Side-chain replacements in a nanobody against a Clostridiaceae head-tail adaptor protein

The target, a head-tail adaptor protein from Clostridiaceae or possibly one domain of it: MKGNEYYKKYIEKLINANPTDITIKRQVKTDDGYGGETVTTTSHSIKGHLYSKKTVRELLDISGQRTAFAAVAAEKLLCLPTEDIEEGDTFTVENRKYKVSLVKNYLDICQQIELTVIKT

The starting binder, a nanobody (VHH): QVQLQESGGGLVQAGGSLRLSCAASGNISKFLYIGWYRQAPGKEREFVAGIILEFPFYADSVKGRFTISRDNAKNTVYLQMNSLKPEDTAVYYCAAQGEDDYYEYWGQGTQVTVSS

The two are predicted to dock like this:
Amino acid sequence: MKGNEYYKKYIEKLINANPTDITIKRQVKTDDGYGGETVTTTSHSIKGHLYSKKTVRELLDISGQRTAFAAVAAEKLLCLPTEDIEEGDTFTVENRKYKVSLVKNYLDICQQIELTVIKT
Amino acid sequence: QVQLQESGGGLVQAGGSLRLSCAASGNISKFLYIGWYRQAPGKEREFVAGIILEFPFYADSVKGRFTISRDNAKNTVYLQMNSLKPEDTAVYYCAAQGEDDYYEYWGQGTQVTVSS
Repeated sequence: MKGNEYYKKYIEKLINANPTDITIKRQVKTDDGYGGETVTTTSHSIKGHLYSKKTVRELLDISGQRTAFAAVAAEKLLCLPTEDIEEGDTFTVENRKYKVSLVKNYLDICQQIELTVIKT
Repeated sequence: QVQLQESGGGLVQAGGSLRLSCAASGNISKFLYIGWYRQAPGKEREFVAGIILEFPFYADSVKGRFTISRDNAKNTVYLQMNSLKPEDTAVYYCAAQGEDDYYEYWGQGTQVTVSS
């Protein structure tokens, strides 16, 4: 078995063990033919694994000397490469609205999505 | 180029513990995958444990006995091996794949020998 197919199967297993069904909302701008544009909102469904990653960051003073540590939580979505998701997309899960801030593609194995929580 | 250096192998009695380390060097800032494979004499190399992104995975034969962890600041992956059995005897290889690179990097291997 090729390494990529092996890792893809593990990612599928992880997503299917803790799935989140997501309705993506996307703004689409279309030329109206008169020098302006029309903005519409489309929606479609994807599946992924929504999770939080906690990291510890050093806080440095202006001289680069360590002064403190901070724990930072980041919201992320893991999905298969066939899922249609783009930067700027939004969705809501359990009363939290998210905006896709970065889509990282890992070969043909998976997509890791960085999210910003938006107040509603 | 990423280079991987394993350490921590050796001889241990059944029921004992060892901790393997895999230090990565070179220009890899993030791993898609880093983990451990092993090969016993006359057998094919087999998966042991790995981390894909931030998610650890284990072969069934080591679940509950082995723990994989990563220190991103040191660019190092650890395999804590507890309750070792003679069938765990093998050369243990570290392997990694970067997020932007189709190439898979391998270490030289470290011998783990578990005596009964």

Residues are numbered sequentially along each chain, not by an antibody scheme. The site on the target combines a helical stretch, including G3, N4, Y6, Y7, Y10, I11 and L14, with strands carrying H49, Y51, K53, K76, L78, Y106, I109 and Q112, and a loop carrying L107 and D108. All structures and outcomes here are computational, so every change in binding is predicted rather than measured. Each round makes replacements in the running best, initially the starting binder, and is compared with it.

What happens when the binder takes L53Y and Y102P together? L53, in CDR2, rests against target Y106 and Q112, and Y102, in CDR3, against target L107. The variant ranks lower and is set aside. It cannot be placed reliably on the target, so its contacts are unknown. Tyrosine may be too bulky at 53, or proline may bend CDR3 unfavorably, but the two effects cannot be separated.

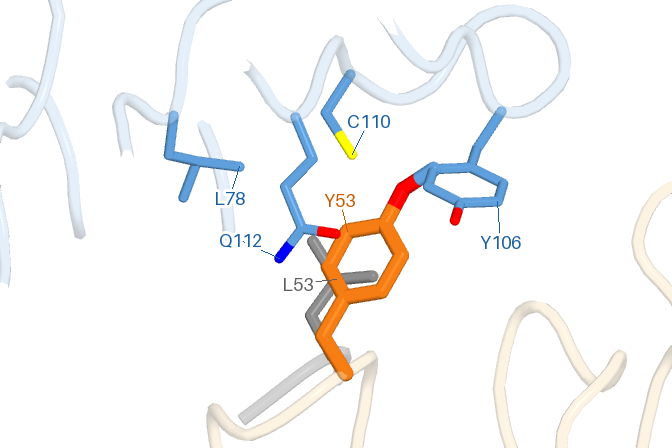
Binder L53Y near target L78, Y106, C110 and Q112, with the old side chain in gray, the new one in orange and target residues in blue. In every panel, a dashed line is a polar contact in that particular model; the text goes by what most predictions agree on, which may be fewer bonds.

How does the binder fare with Y33L and F55M? Y33, in CDR1, lies against target Y7, while F55, in CDR2, sits among target L14, H49, Y51 and L78. Predicted affinity is far lower, and the starting binder stays. No dependable binding position emerges. Both replacements are hydrophobic but give up a flat ring, which suggests that greasiness alone is not enough in at least one of these places.

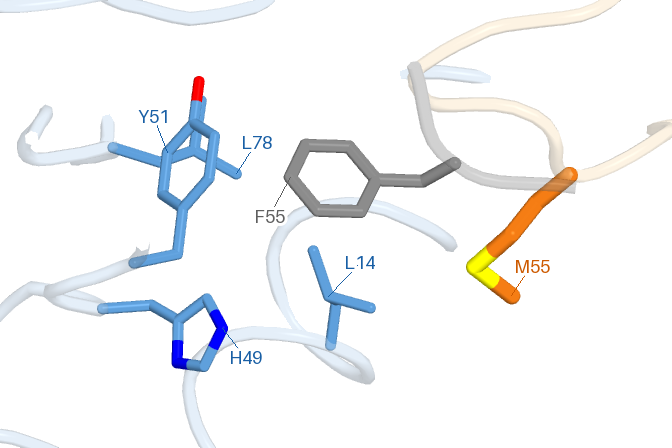
Binder F55M with target L14, H49, Y51 and L78.

What about Y33R, F55I and F57W? Binder Y33 and F55 have the partners just described, and F57, in CDR2, meets target Y10 and L14. The combination is predicted to bind far more weakly and is dropped. Its placement is uncertain. Losing the rings at 33 and 55 is again a plausible cause, though the new charge or the larger tryptophan could also contribute.

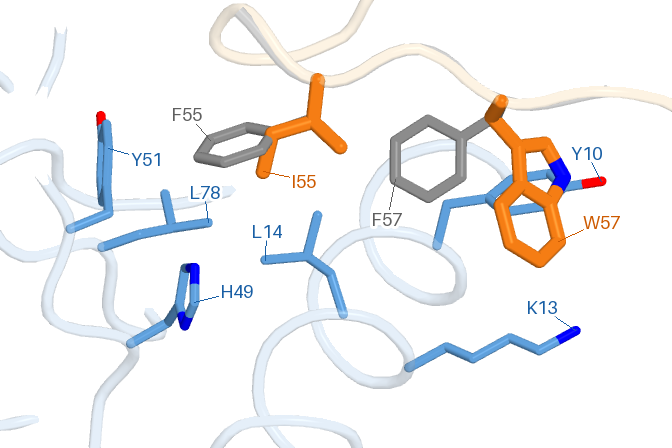
Binder F57W and F55I, laid onto the earlier design's pose, with target Y10, K13, L14, H49, Y51 and L78.

What follows from E99K and D101T, which remove two acids from CDR3? Binder E99 leans on target Y106, and D101 only grazes target L107. The modelled interaction gets stronger, and this variant becomes the running best. K99 and T101 keep much the same contacts, but binder Y102 gains hydrogen bonds to target D108, including its backbone, and binder E104 gains one to the backbone of target G3. A less negative loop may settle more easily near the acidic D108, although neither replacement can be credited alone.

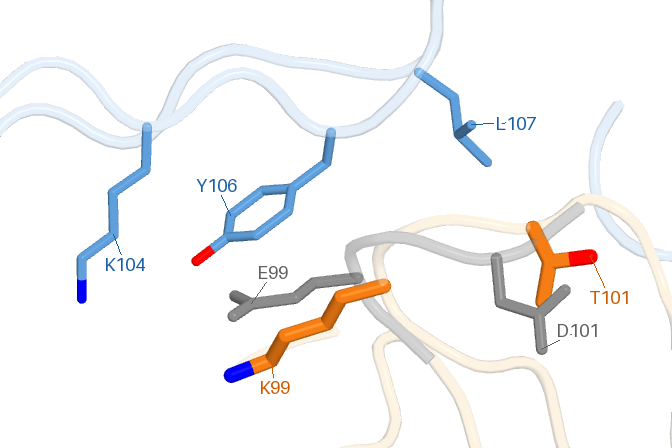
Binder E99K and D101T with target K104, Y106 and L107.

How do Y33L, E54F and Y102V affect the design? Binder Y33 touches target Y7, and Y102 now engages target L107 and D108. Binder E54, in CDR2, forms salt bridges with target K53 and K76 and hydrogen bonds with target Y51 and Q112. The variant ranks far lower and is not kept. There is no trustworthy structure to inspect, but phenylalanine cannot pair with lysines and valine has no hydroxyl to offer D108, so lost polar contacts are a likely part of the cost.

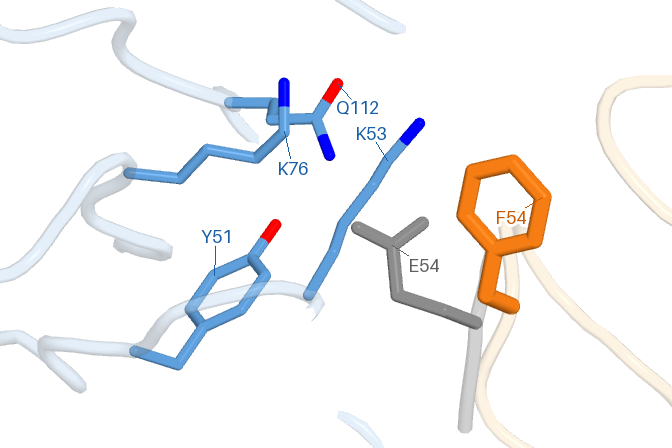
Binder E54F with target Y51, K53, K76 and Q112.

What if the replacements are L53Q, E54D and Y102W? Binder L53 contacts target Y106 and Q112, E54 pairs with the target's lysines, and Y102 bonds to target D108. Together they are predicted to impair binding severely, so the running best stands. The model leaves the complex unresolved. Aspartate keeps the charge but may be too short to reach its partners, and either of the other changes could matter as much.

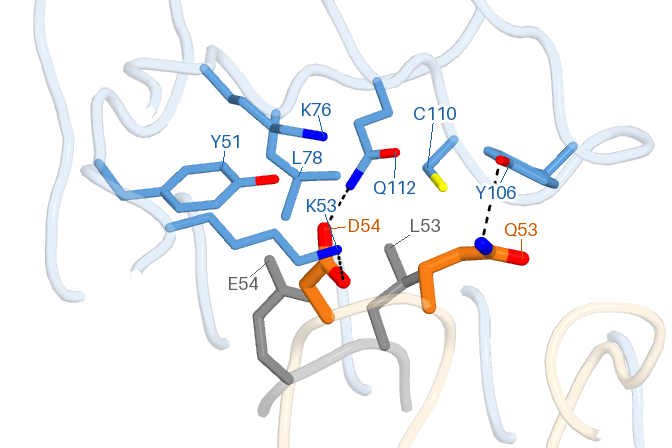
Binder E54D and L53Q with target Y51, K53, K76, Y106 and Q112.

Where do F31L, F57P and Q97M lead? Binder F31, in CDR1, has no lasting contact with the target. In the running best, F57 lies on target Y6, Y7 and Y10, and Q97, in CDR3, brushes target N4, L107 and I109. The variant is predicted to bind more tightly, and all three replacements are carried forward.

Binder P57 still meets target Y7 and Y10, and M97 nestles against target N4 and L107. Framework Y37 gains a hydrogen bond to the backbone of target G3, and binder F55 reaches target Y10, while the backbone of binder P56 loses its bond to Y10. Methionine may fill its space better and proline may steady CDR2, but their shares are unknown.

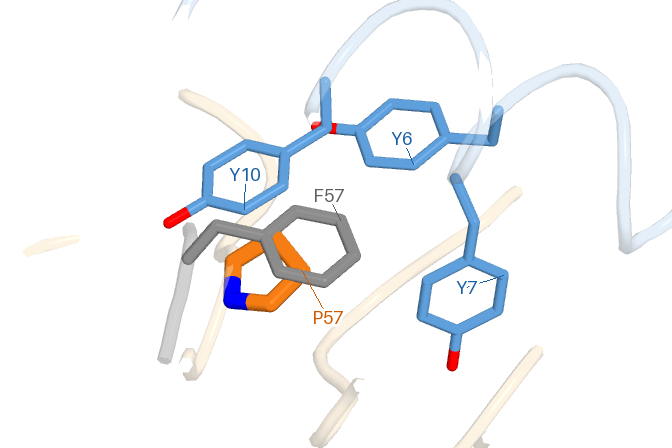
Binder F57P with target Y6, Y7 and Y10.

What is the effect of I34L, Y58F and K99F? Binder I34 and Y58 make only glancing contact with target Y7 and Y6, respectively, and K99 lies along target Y106. Predicted affinity is lower, and the replacements are discarded. The new residues keep those partners, and binder Y33 and E104 even add contacts with target G3 and N4, so the contacts do not explain the result.

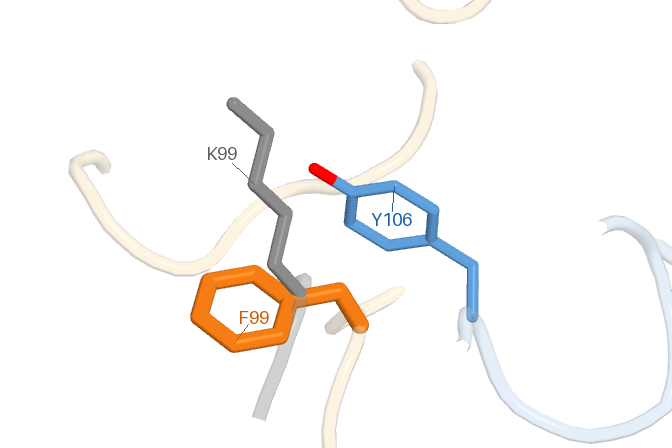
Binder K99F with target Y106.

What does D100K do on its own? Binder D100, in CDR3, has no consistent partner on the target. The replacement is predicted to improve binding and joins the running best. K100 only skims target L107, while binder E104 gains a hydrogen bond to the backbone of target N4. That bond also appears in the previous, lower-ranking variant, so it is unlikely to be the whole reason. Removing yet another acid from CDR3 may suit the neighborhood of target D108.

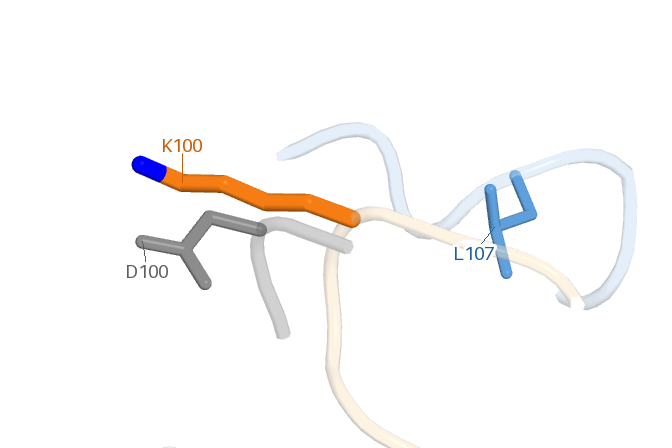
Binder D100K with target L107.

How does the design respond to L32V? Binder L32, in CDR1, fits against target Y106 and I109. The modelled interaction gets weaker, so leucine stays. V32 touches target Y106 and L107 but misses I109, and the hydrogen bonds from binder Y102 to target D108 and from binder E104 to target N4 disappear. Leucine's extra reach probably helps seat the neighboring CDR3 too.

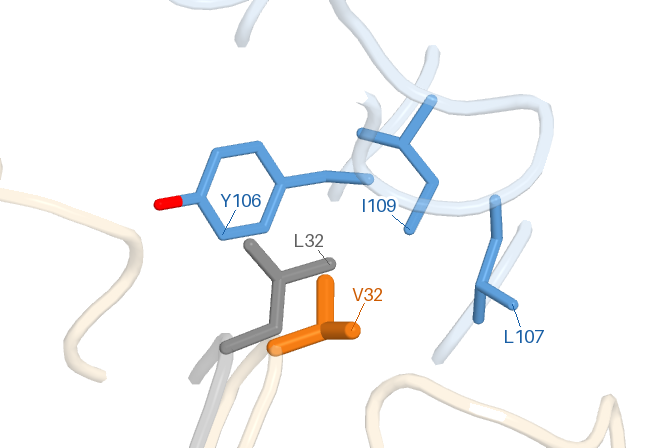
Binder L32V with target Y106, L107 and I109.

What comes of G35D? Binder G35, in CDR1, has no side chain and makes only faint contact with target Y7. The variant ranks far lower and is left behind. D35 presses against Y7 and hydrogen-bonds to it, but binder L32 trades target I109 for L107, and binder Y33 and E104 lose contacts with target N4. Crowding a charge into this space probably costs more than the new bond returns.

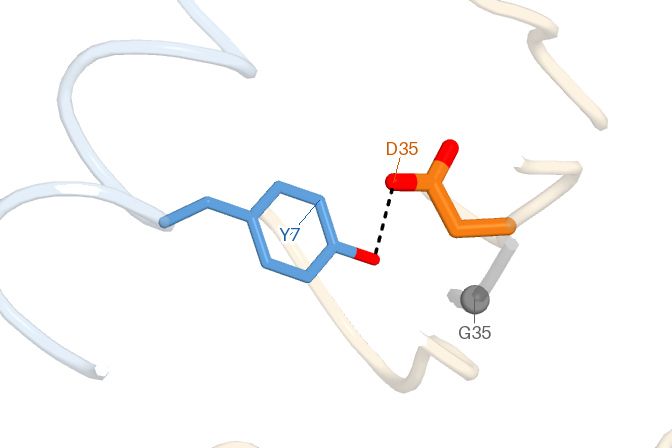
Binder G35D with target Y7.

And F55E, made alone? Binder F55 is now surrounded by target Y10, L14, H49, Y51 and L78. The variant is predicted to bind far more weakly, and phenylalanine is retained. No reliable arrangement is found for the complex. This round isolates position 55, and the likely lesson is that a largely nonpolar pocket cannot compensate a carboxylate for leaving water.

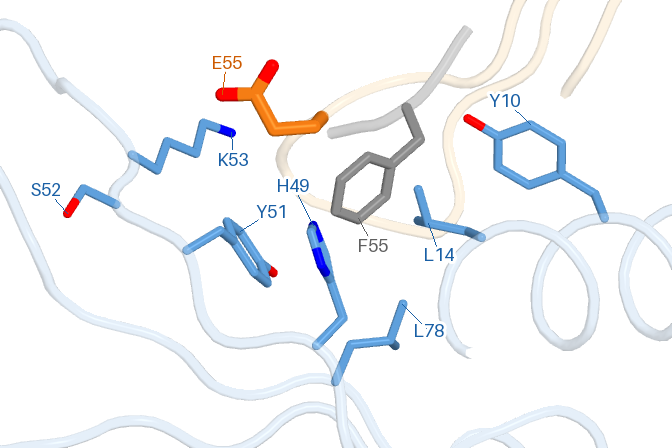
Binder F55E with target Y10, L14, H49, Y51, K53 and L78.

Does I51K make a difference? Binder I51, in CDR2, has only marginal contact with target Y7. Predicted affinity is about the same, and the running best is unchanged. K51 remains just as marginal. Binder P57 adds contact with target Y6, and binder Y102 gains a hydrogen bond to target N4 while losing the one to the D108 backbone. The side chain at 51 probably points away from the interface.

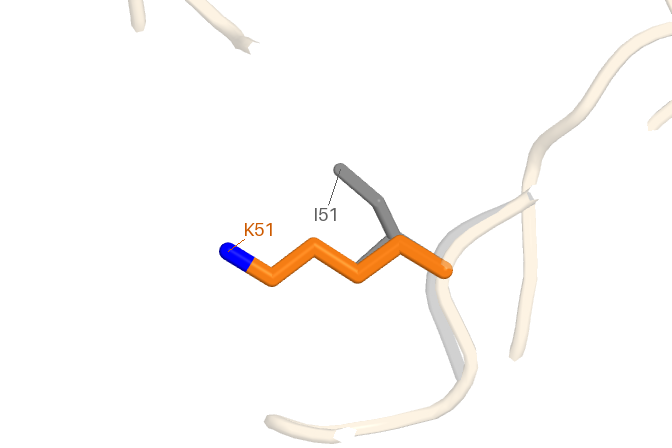
Binder I51K, with no target residue close enough to be drawn.

What happens with G35V, I52L and F55V? Binder G35 is just within reach of target Y7, I52 in CDR2 lies against target Y7, Y10 and I11, and F55 occupies its pocket. The modelled interaction gets much weaker, and none is kept. The new contacts cannot be read with confidence. Valine may underfill the pocket at 55 or crowd position 35, and leucine's different branching may fit the helix less well.

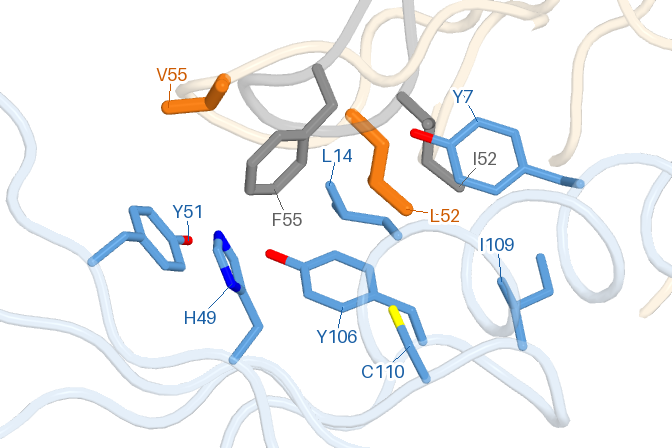
Binder F55V and I52L with target Y7, L14, H49, Y51, Y106 and I109.

How do G50R and T101D fare? Binder G50, in CDR2, lightly touches target Y7, and T101 does the same with target L107. The pair is predicted to impair binding greatly and is dropped. The binder has no well-defined position in the model. Arginine may find no room beside the helix, and D101 restores an acid to CDR3, so either could be responsible.

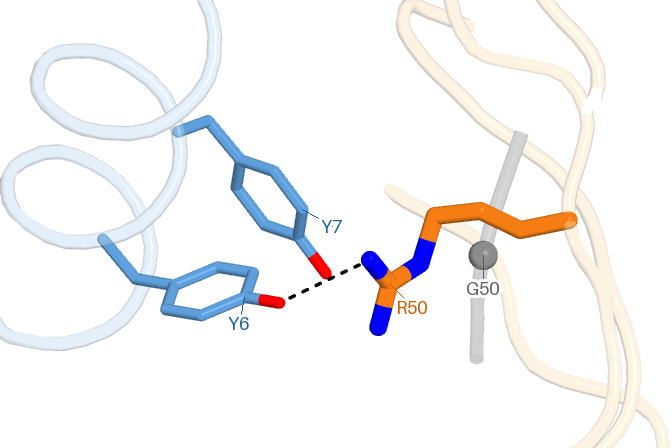
Binder G50R with target Y6 and Y7.

What results from E54I with P57F, which restores the original residue at 57? Binder E54 bridges to target K53 and K76, bonds to Q112 and rests on Y51, while P57 meets target Y7 and Y10. The variant ranks far lower, leaving the running best in place. The binder shifts on the target, with I54 keeping only Y51 and F57 only Y10. Binder Y33 loses its hold on target N4, while binder M97 and E104 pick up target Y7. The lost salt bridges are a likely cause, though the reversal at 57 may add to it.

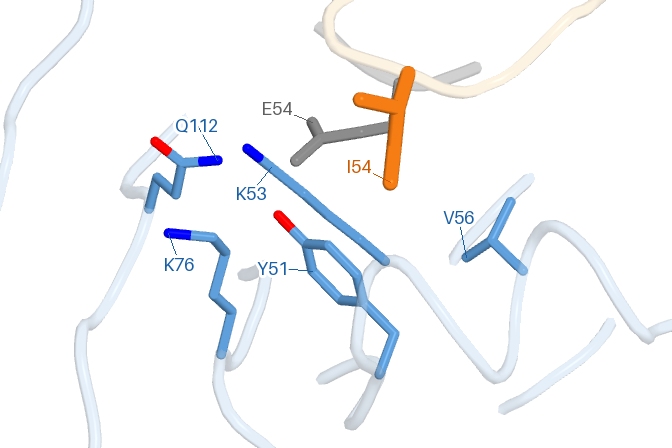
Binder E54I with target Y51, K53, V56, K76 and Q112.

What does Y33F, the removal of one hydroxyl, do? In the running best, binder Y33 lies against target N4 and Y7 and hydrogen-bonds to the N4 backbone. Predicted affinity is far lower, so tyrosine stays. F33 keeps only Y7. Binder E104 also loses its bonds to the backbone of target G3 and N4, and binder Y102 its bond to the backbone of target D108. The hydroxyl appears to support a wider network at the start of the target helix.

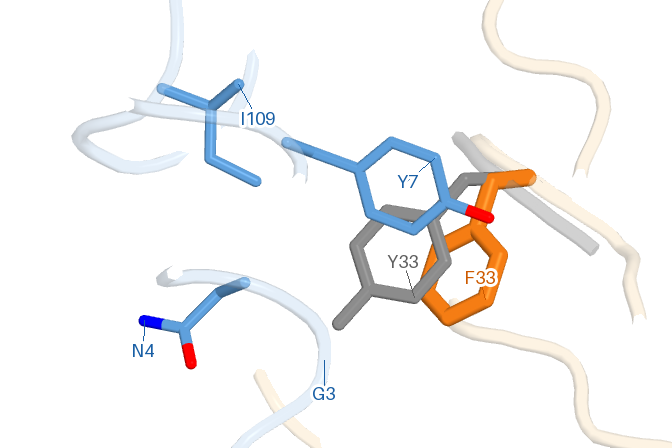
Binder Y33F with target G3, N4, Y7 and I109.

The best design overall is the one completed by D100K. It carries F31L, F57P, Q97M, E99K, D100K and D101T, ranks far higher than the starting binder, and has a confidently predicted interface.

Its sequence: QVQLQESGGGLVQAGGSLRLSCAASGNISKLLYIGWYRQAPGKEREFVAGIILEFPPYADSVKGRFTISRDNAKNTVYLQMNSLKPEDTAVYYCAAMGKKTYYEYWGQGTQVTVSS

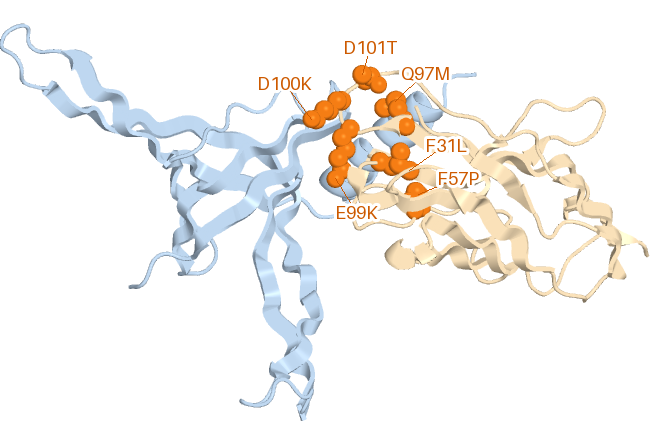
The whole final complex, with the target in pale blue, the binder in pale orange and the side chains that differ from the start as orange spheres.

The predictions favor a binder whose CDR2 brings a phenylalanine at 55 into the pocket of target Y10, L14, H49, Y51 and L78, beside a glutamate at 54 that reaches target K53 and K76. Nonpolar side chains fill in around them: binder F47, I52 and P57 on the target helix, L32 and L53 on target Y106, and M97 against target N4 and L107. They also favor a tyrosine at 33, which joins binder Y37 and E104 in bonding to the backbone at target G3 and N4, and a tyrosine at 102 for target D108. Binder positions 99 to 101 do best here with lysines and a neutral threonine in place of acids.

The clearest things to avoid, each shown by a single replacement, are an acid at binder position 55 or 35, loss of the hydroxyl at 33, and a shorter side chain at 32. Combined replacements also argue, less directly, against non-aromatic residues at 55, bulk at 50, and giving up E54 or Y102.